Designing a minibinder against a Corynebacterium PTS subunit IIA

The target was PTS sugar transporter subunit IIA from Corynebacterium.

Target sequence: MIIHAPLSGTVTPLAQVPDPVFSAGMVGDGMAVTPPDDAETLHVVAPVSGRLVQVMPHAFAILTPEGPGILVHVGLDTVELEGRGFATHKAKGDQVAAGEEVITVTAGVVREAELSLVCPVVVMDAAGTAIARRADADAAIDSGELLFELS

Starting binder: SKERLMALMLIMALFIIDLYSEYKKLGYDLRLVNEEDIEKYKKYDVDFDEDFDIKVYIAEKDGKEYLILEGTDKDDKNKNKPYFEVKLEPKKRQ

Folding the sequences together gives this model.
């Protein structure tokens, strides 16, 4: 199962995300995408097809038909913005296809608050499914390209 | 249902991520409990069952410690296994 990049930017290994919840694997394994420093608007899309089991201004989670769950968190500590700079286009319970826009971000609002815009993408699976393939660290990646693949 | 359990786990994971942001702002440490911590916590009433995967997090505020448990039922017969919040003895100070 391929997990697609939910936005364009630079591939950031999860271990390099400056937040121990992600870098220490507390939630699960995955990869992140760091958007360009000069991006004005971020279009955060579904990395995989499935059901949105939760949608927040700054994060969402998809349950796939295959069983694994995929979580996207937009930026770090961005809950503190209480939705400022974020617009949601989907709701909890919606079915989505990979590539459908879920969240639009006004990047300047997040940067003005001095918060990181790195976006972790994490897999959770009761069976402990391993990541078989990963996009190369520090490579440029476009929205919809392979970020990582589950075994 | 496996589907409902996975949905619960994803929702709990979103909660833990944001909880850490909040605890960090308040001067807390939050960390995943390793095997050594789990053994010590069993001494203080944590029960680990071979049918469950349990992620255990320790949060501190003002010398008080909180244990946050996130349980996964490997056997669907024990559905709706839960997020637990448990007070701990003080472990670490900021």

The structures and binding effects described here, however plausible, were computed and not measured.

The first mutant changed the binder's aspartate 18 to asparagine, lysine 25 to tyrosine and isoleucine 58 to leucine. Asp18, in the first helix, had hydrogen-bonded to the target's His58 and His73 and touched Val79. Lys25 had rested against the target's Glu80, while Ile58 had no steady partner. The modelled interaction got much stronger, and this became the current lead. Asn18 kept His58 and Val79 but lost His73, neither Tyr25 nor Leu58 held a contact, and the binder's Glu3 lost its salt bridge to the target's Arg51. A neutral amide may be easier to bury than a carboxylate, but the contacts did not explain the gain.

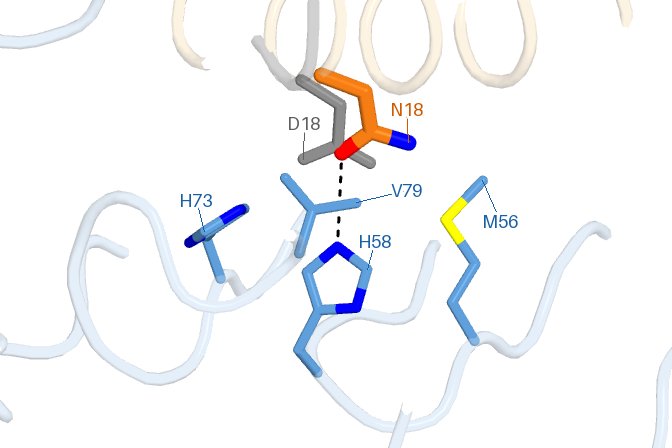
Aspartate 18 to asparagine near the target's Met56, His58, His73 and Val79, with the old side chain gray, the new one orange and target residues blue. Each close-up shows one of several predicted models, with close polar atoms joined by dashes; some don't hold up in repeat predictions, and the text doesn't count them.

Next came alanine 13 to phenylalanine and leucine 32 to tryptophan. Ala13 had touched the target's Met124, and Leu32, on the first strand, its Met26. The pair was predicted to be strongly deleterious. No reliable binding mode emerged, perhaps because the aromatic rings needed more room than was available.

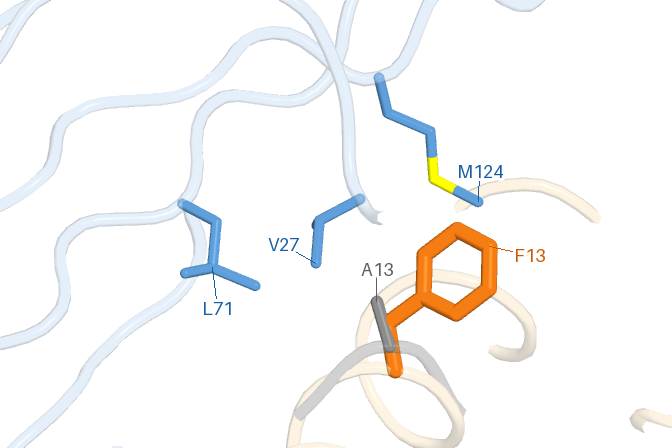
Alanine 13 to phenylalanine, with the target's Val27, Leu71 and Met124.

The third mutant combined glutamate 3 to arginine, methionine 6 to arginine and lysine 24 to glutamine. Glu3 had touched the target's Leu63, Met6 had covered Leu63, Gly69 and Met124 through Ala126, and Lys24 had paired with Asp77. This was expected to hurt badly. The binder could not be placed with confidence, plausibly because it had both charged a hydrophobic contact and surrendered a salt bridge.

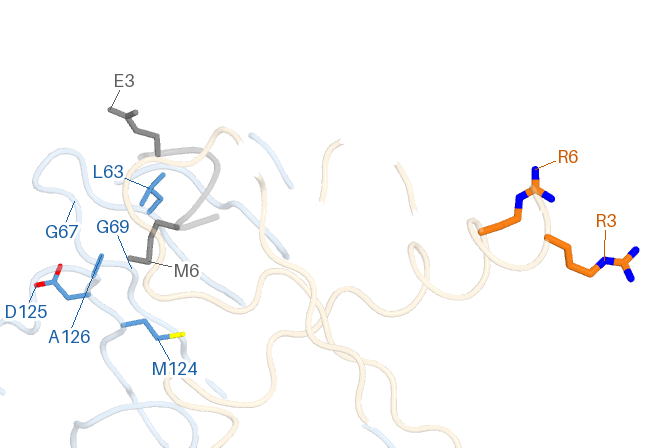
Methionine 6 to arginine and glutamate 3 to arginine, overlaid on the earlier pose near the target's Leu63, Gly69 and Met124.

Glutamate 3 to glycine was then paired with tyrosine 25 to lysine. Glu3 had leaned on the target's Leu63, and Tyr25 had been free. The changes were predicted to be beneficial and entered the current lead. Gly3 only grazed Leu63, while the restored Lys25 again met the target's Glu80, where a positive charge should be welcome. Neither Glu3 nor Tyr25 appeared essential.

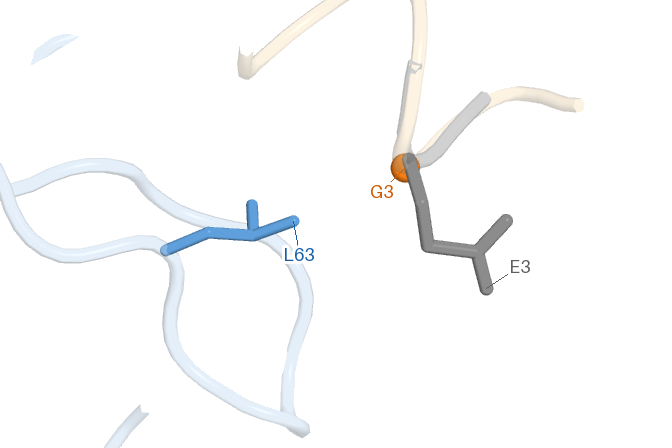
Glutamate 3 to glycine beside the target's Leu63.

The following mutant carried alanine 7 to glutamate, leucine 26 to methionine and glutamate 85 to arginine. Only Ala7 had had a steady partner, the target's Val53. The prediction was that these would be very harmful. The model found no convincing complex, leaving the responsible change unclear.

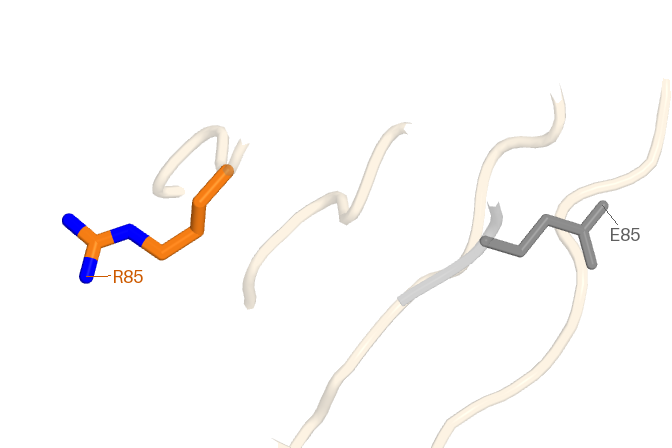
Glutamate 85 to arginine, overlaid on the earlier pose, with no target residue close enough to draw.

Alanine 7 to lysine came with two loop changes, aspartate 49 to glutamate and aspartate 51 to glutamate. Ala7 had touched the target's Val53, Asp49 had formed a salt bridge with its Lys92, and Asp51 had been unengaged. The modelled interaction got weaker. Yet Lys7 still touched Val53, Glu49 kept the bridge and added a hydrogen bond to the target's Gln54, and Glu51 stayed free, so the contacts offered no clear explanation.

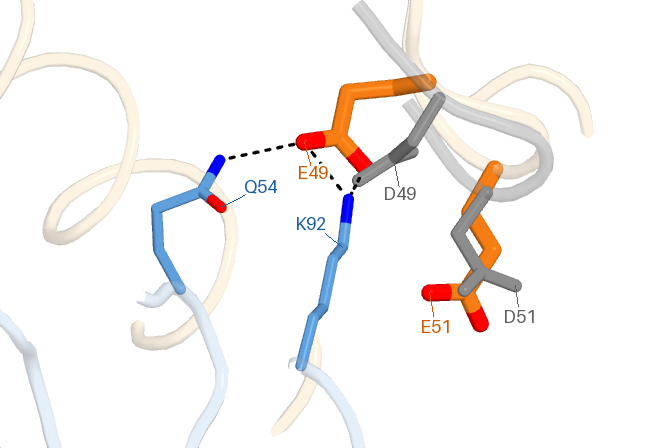
Aspartate 49 to glutamate and aspartate 51 to glutamate, with the target's Gln54 and Lys92.

Another mutant made leucine 14 to isoleucine, serine 21 to lysine and leucine 32 to phenylalanine. On the target, Leu14 had contacted Gln54, Met56 and Leu71, Ser21 had hydrogen-bonded to Asp77, and Leu32 had touched Met26. The combination was expected to hurt considerably. Ile14 lost Met56, Lys21 lay against Asp77 and Val79 without the hydrogen bond, and Phe32 kept Met26. A poorer fit at 14 and the missing bond were both plausible causes.

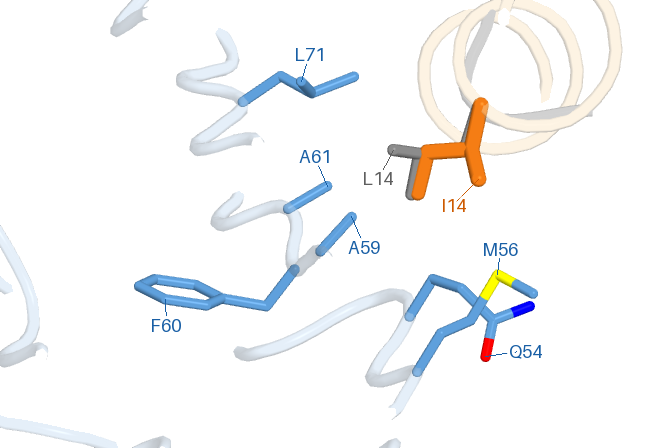
Leucine 14 to isoleucine among the target's Gln54, Met56, Ala61 and Leu71.

Leucine 10 to serine and isoleucine 17 to valine followed. Leu10 had sat among the target's Val53, Ala61, Gly69 and Met124, and Ile17 among Phe22, Val27, Leu71 and His73. The modelled interaction became far weaker. Ser10 retained only Met124, and Val17 only Phe22 and His73, suggesting that the smaller side chains left a hydrophobic surface underfilled.

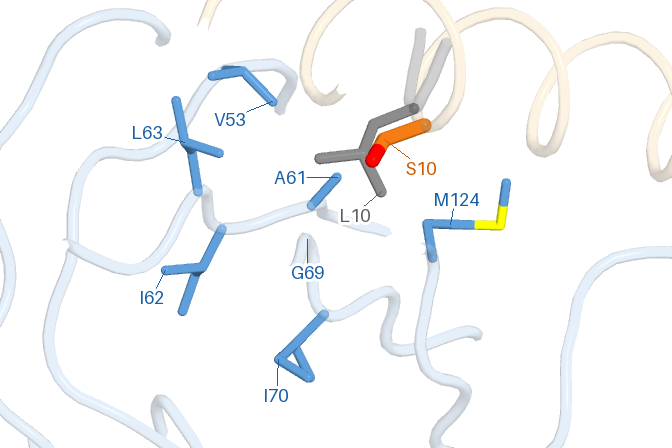
Leucine 10 to serine, with the target's Val53, Ala61, Gly69 and Met124.

Back in the loop, the changes were aspartate 49 to glutamine and aspartate 51 to leucine. Asp49 had paired with the target's Lys92, whereas Asp51 had lacked a partner. These were predicted to be highly deleterious. Neither replacement held on to the target, probably because the loop had lost negative charge that drew it to Lys92.

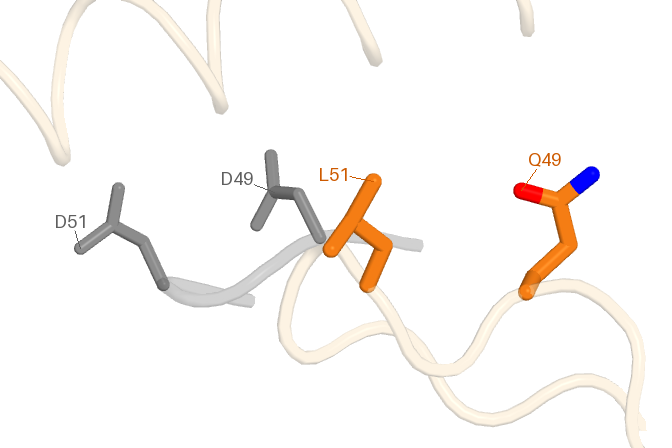
Aspartate 49 to glutamine and aspartate 51 to leucine, with the old binder overlaid on the new pose and no target residue close enough to draw.

The tenth mutant joined methionine 9 to arginine with proline 90 to isoleucine. Met9 had touched the target's Met124, and Pro90, in the fifth strand, had had no steady contact. This was expected to help, and it became the current lead. Arg9 only brushed the target's Met124, Asp125 and Ala126, and Ile90 stayed free. Elsewhere, the binder's Ile11, Ala13 and Phe48 gained contacts with the target's Gln54, Val27 and Met56, respectively. The binder may have seated better, though neither change could be credited alone.

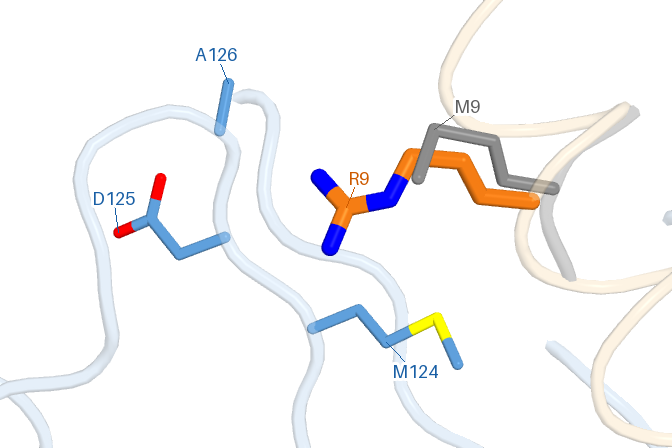
Methionine 9 to arginine near the target's Met124, Asp125 and Ala126.

Then came methionine 6 to serine, isoleucine 16 to tyrosine and leucine 30 to methionine. Met6 had covered the target's Leu63, Gly69, Met124 and Asp125. Ile16 had skimmed its Val21 and Val27, and Leu30 its Met26. The set was predicted to be very harmful. No dependable arrangement was found, and losing methionine's long nonpolar side chain was one likely reason.

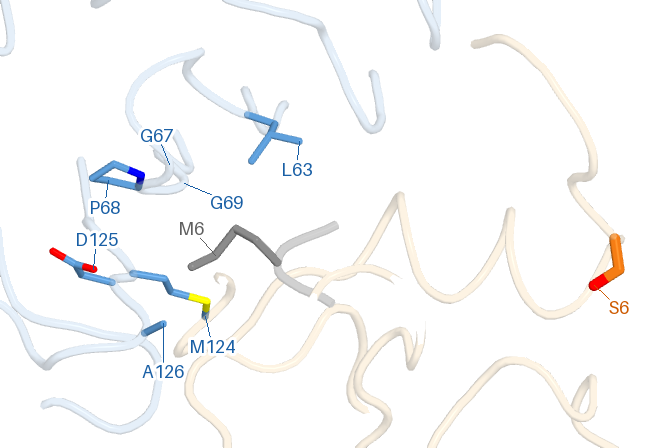
Methionine 6 to serine, overlaid on the earlier pose near the target's Leu63, Gly69, Met124 and Asp125.

Leucine 32 to arginine and leucine 88 to methionine altered two strand residues that had only grazed the target's Met26. The effect was predicted to be neutral, so the current lead stood. Both new side chains met Met26, with Arg32 hydrogen-bonding to its backbone, but the binder's Ala13 lost the target's Val27. Extra contact at this edge seemed to buy little.

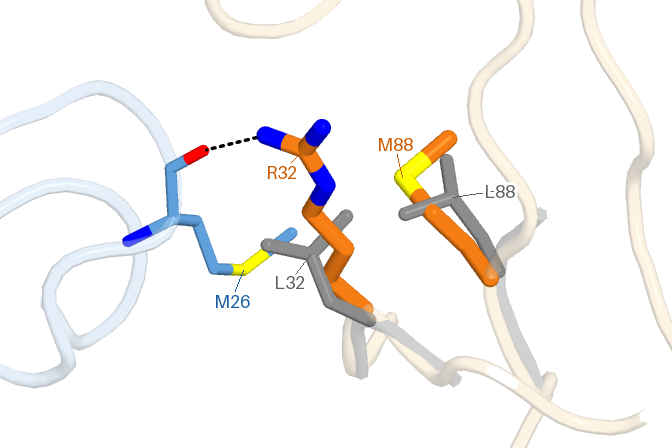
Leucine 32 to arginine and leucine 88 to methionine beside the target's Met26.

The next mutant had alanine 7 to glutamate, asparagine 18 to tyrosine and glutamate 50 to aspartate. On the target, Ala7 had touched Val53, Asn18 had bonded to His58 and touched Val79, and Glu50 had rested on Lys92. These were predicted to be harmless but no help, and were not kept. Glu7 bridged to Arg51 and touched Val53 and Leu63, Tyr18 kept only Val79, and Asp50 nearly lost Lys92. Gains and losses may have cancelled. Glu7 was tolerated here, so it could not simply be blamed for the fifth mutant's result.

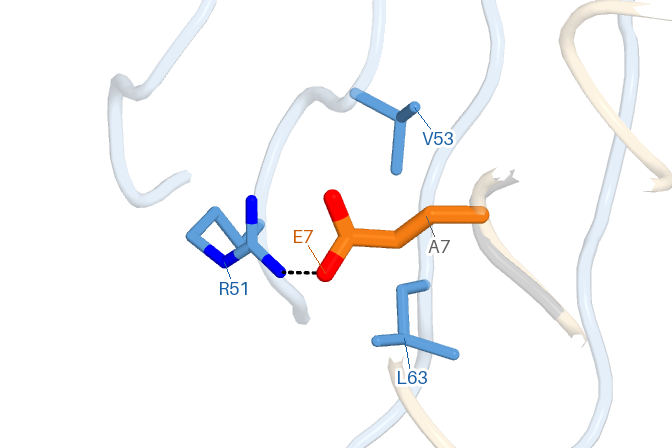
Alanine 7 to glutamate, with the target's Arg51, Val53 and Leu63.

Leucine 14 to tyrosine was tried with lysine 25 to glutamate and phenylalanine 48 to methionine. Leu14 had contacted the target's Gln54, Met56 and Leu71, Lys25 its Glu80, and Phe48 its Met56. The modelled interaction weakened sharply. Tyr14 traded Met56 and Leu71 for Ala59, Met48 scarcely reached Met56, and Glu25 put a like charge beside Glu80. Poorer packing and repulsion probably both contributed.

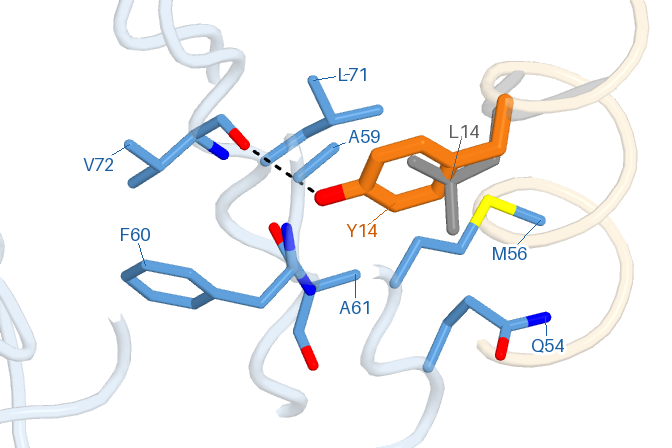
Leucine 14 to tyrosine among the target's Gln54, Met56, Ala59 and Leu71.

A further mutant combined methionine 6 to serine, serine 21 to aspartate and glutamate 89 to isoleucine. Met6 had lain across the target's Leu63, Gly69, Met124 and Asp125, Ser21 had bonded to Asp77, and Glu89 had been free. This was expected to hurt greatly. The model gave no trustworthy placement, as in both earlier mutants lacking Met6, and Asp21 might also have repelled Asp77.

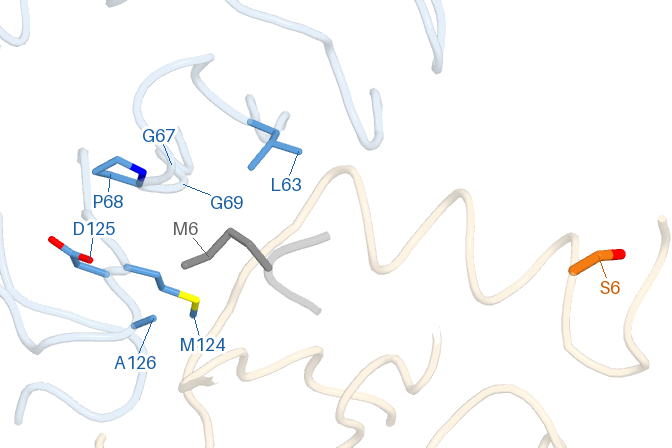
Methionine 6 to serine, overlaid on the earlier pose, with the target's Leu63, Gly69 and Met124.

Leucine 10 to isoleucine, isoleucine 17 to lysine and aspartate 51 to glutamine were then tested together. Leu10 had touched the target's Ala61, Gly69 and Met124, and Ile17 its Phe22, Val27, Leu71 and His73. Asp51 had by now formed a salt bridge with the target's Lys92. The changes were predicted to be severely deleterious. No credible complex formed, perhaps because lysine brought charge into a hydrophobic site while the loop lost an ion pair.

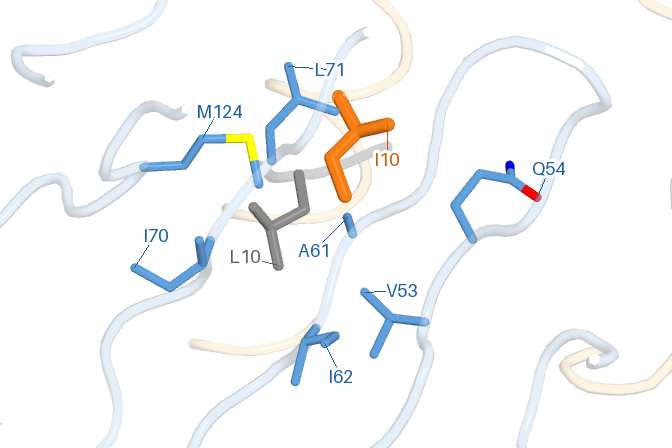
Leucine 10 to isoleucine near the target's Val53, Ala61, Leu71 and Met124.

The best design overall was the tenth mutant, which differed from the start at Gly3, Arg9, Asn18, Leu58 and Ile90. Its interface was modelled with confidence, and it was predicted to bind far better than the starting binder.

Final binder: SKGRLMALRLIMALFIINLYSEYKKLGYDLRLVNEEDIEKYKKYDVDFDEDFDIKVYLAEKDGKEYLILEGTDKDDKNKNKPYFEVKLEIKKRQ

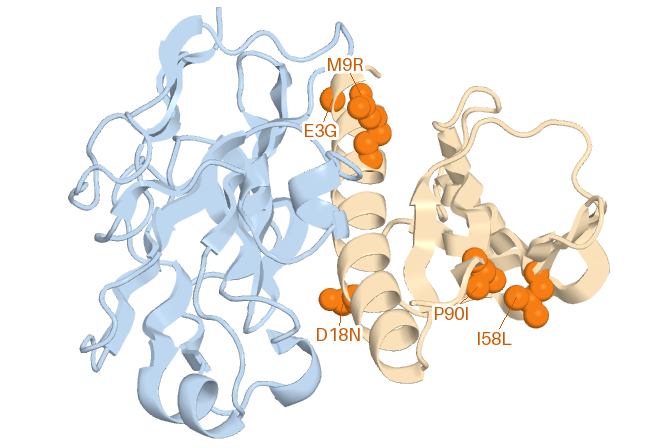
The final complex, with the target pale blue, the binder pale orange and side chains differing from the start as orange spheres.

For this target, the predictions favored a helix presenting Met6, Leu10, Leu14 and Ile17 to the hydrophobic surface around the target's Leu63, Met124, Met56, Leu71 and Phe22, with a small Ala13 alongside. Further along, they favored Asn18 at the target's His58, a small hydrogen-bond donor at 21 for its Asp77, and lysines at 24 and 25 facing its Asp19, Asp77 and Glu80. In the binder's loop, they favored Phe48 against the target's Met56 and acidic residues at 49 to 51 near its Lys92. Because changes always came in groups, these preferences remained inferences. The predictions argued against shrinking, reshaping or charging the central hydrophobic residues, placing acids beside the target's Asp77 or Glu80, and neutralizing the loop.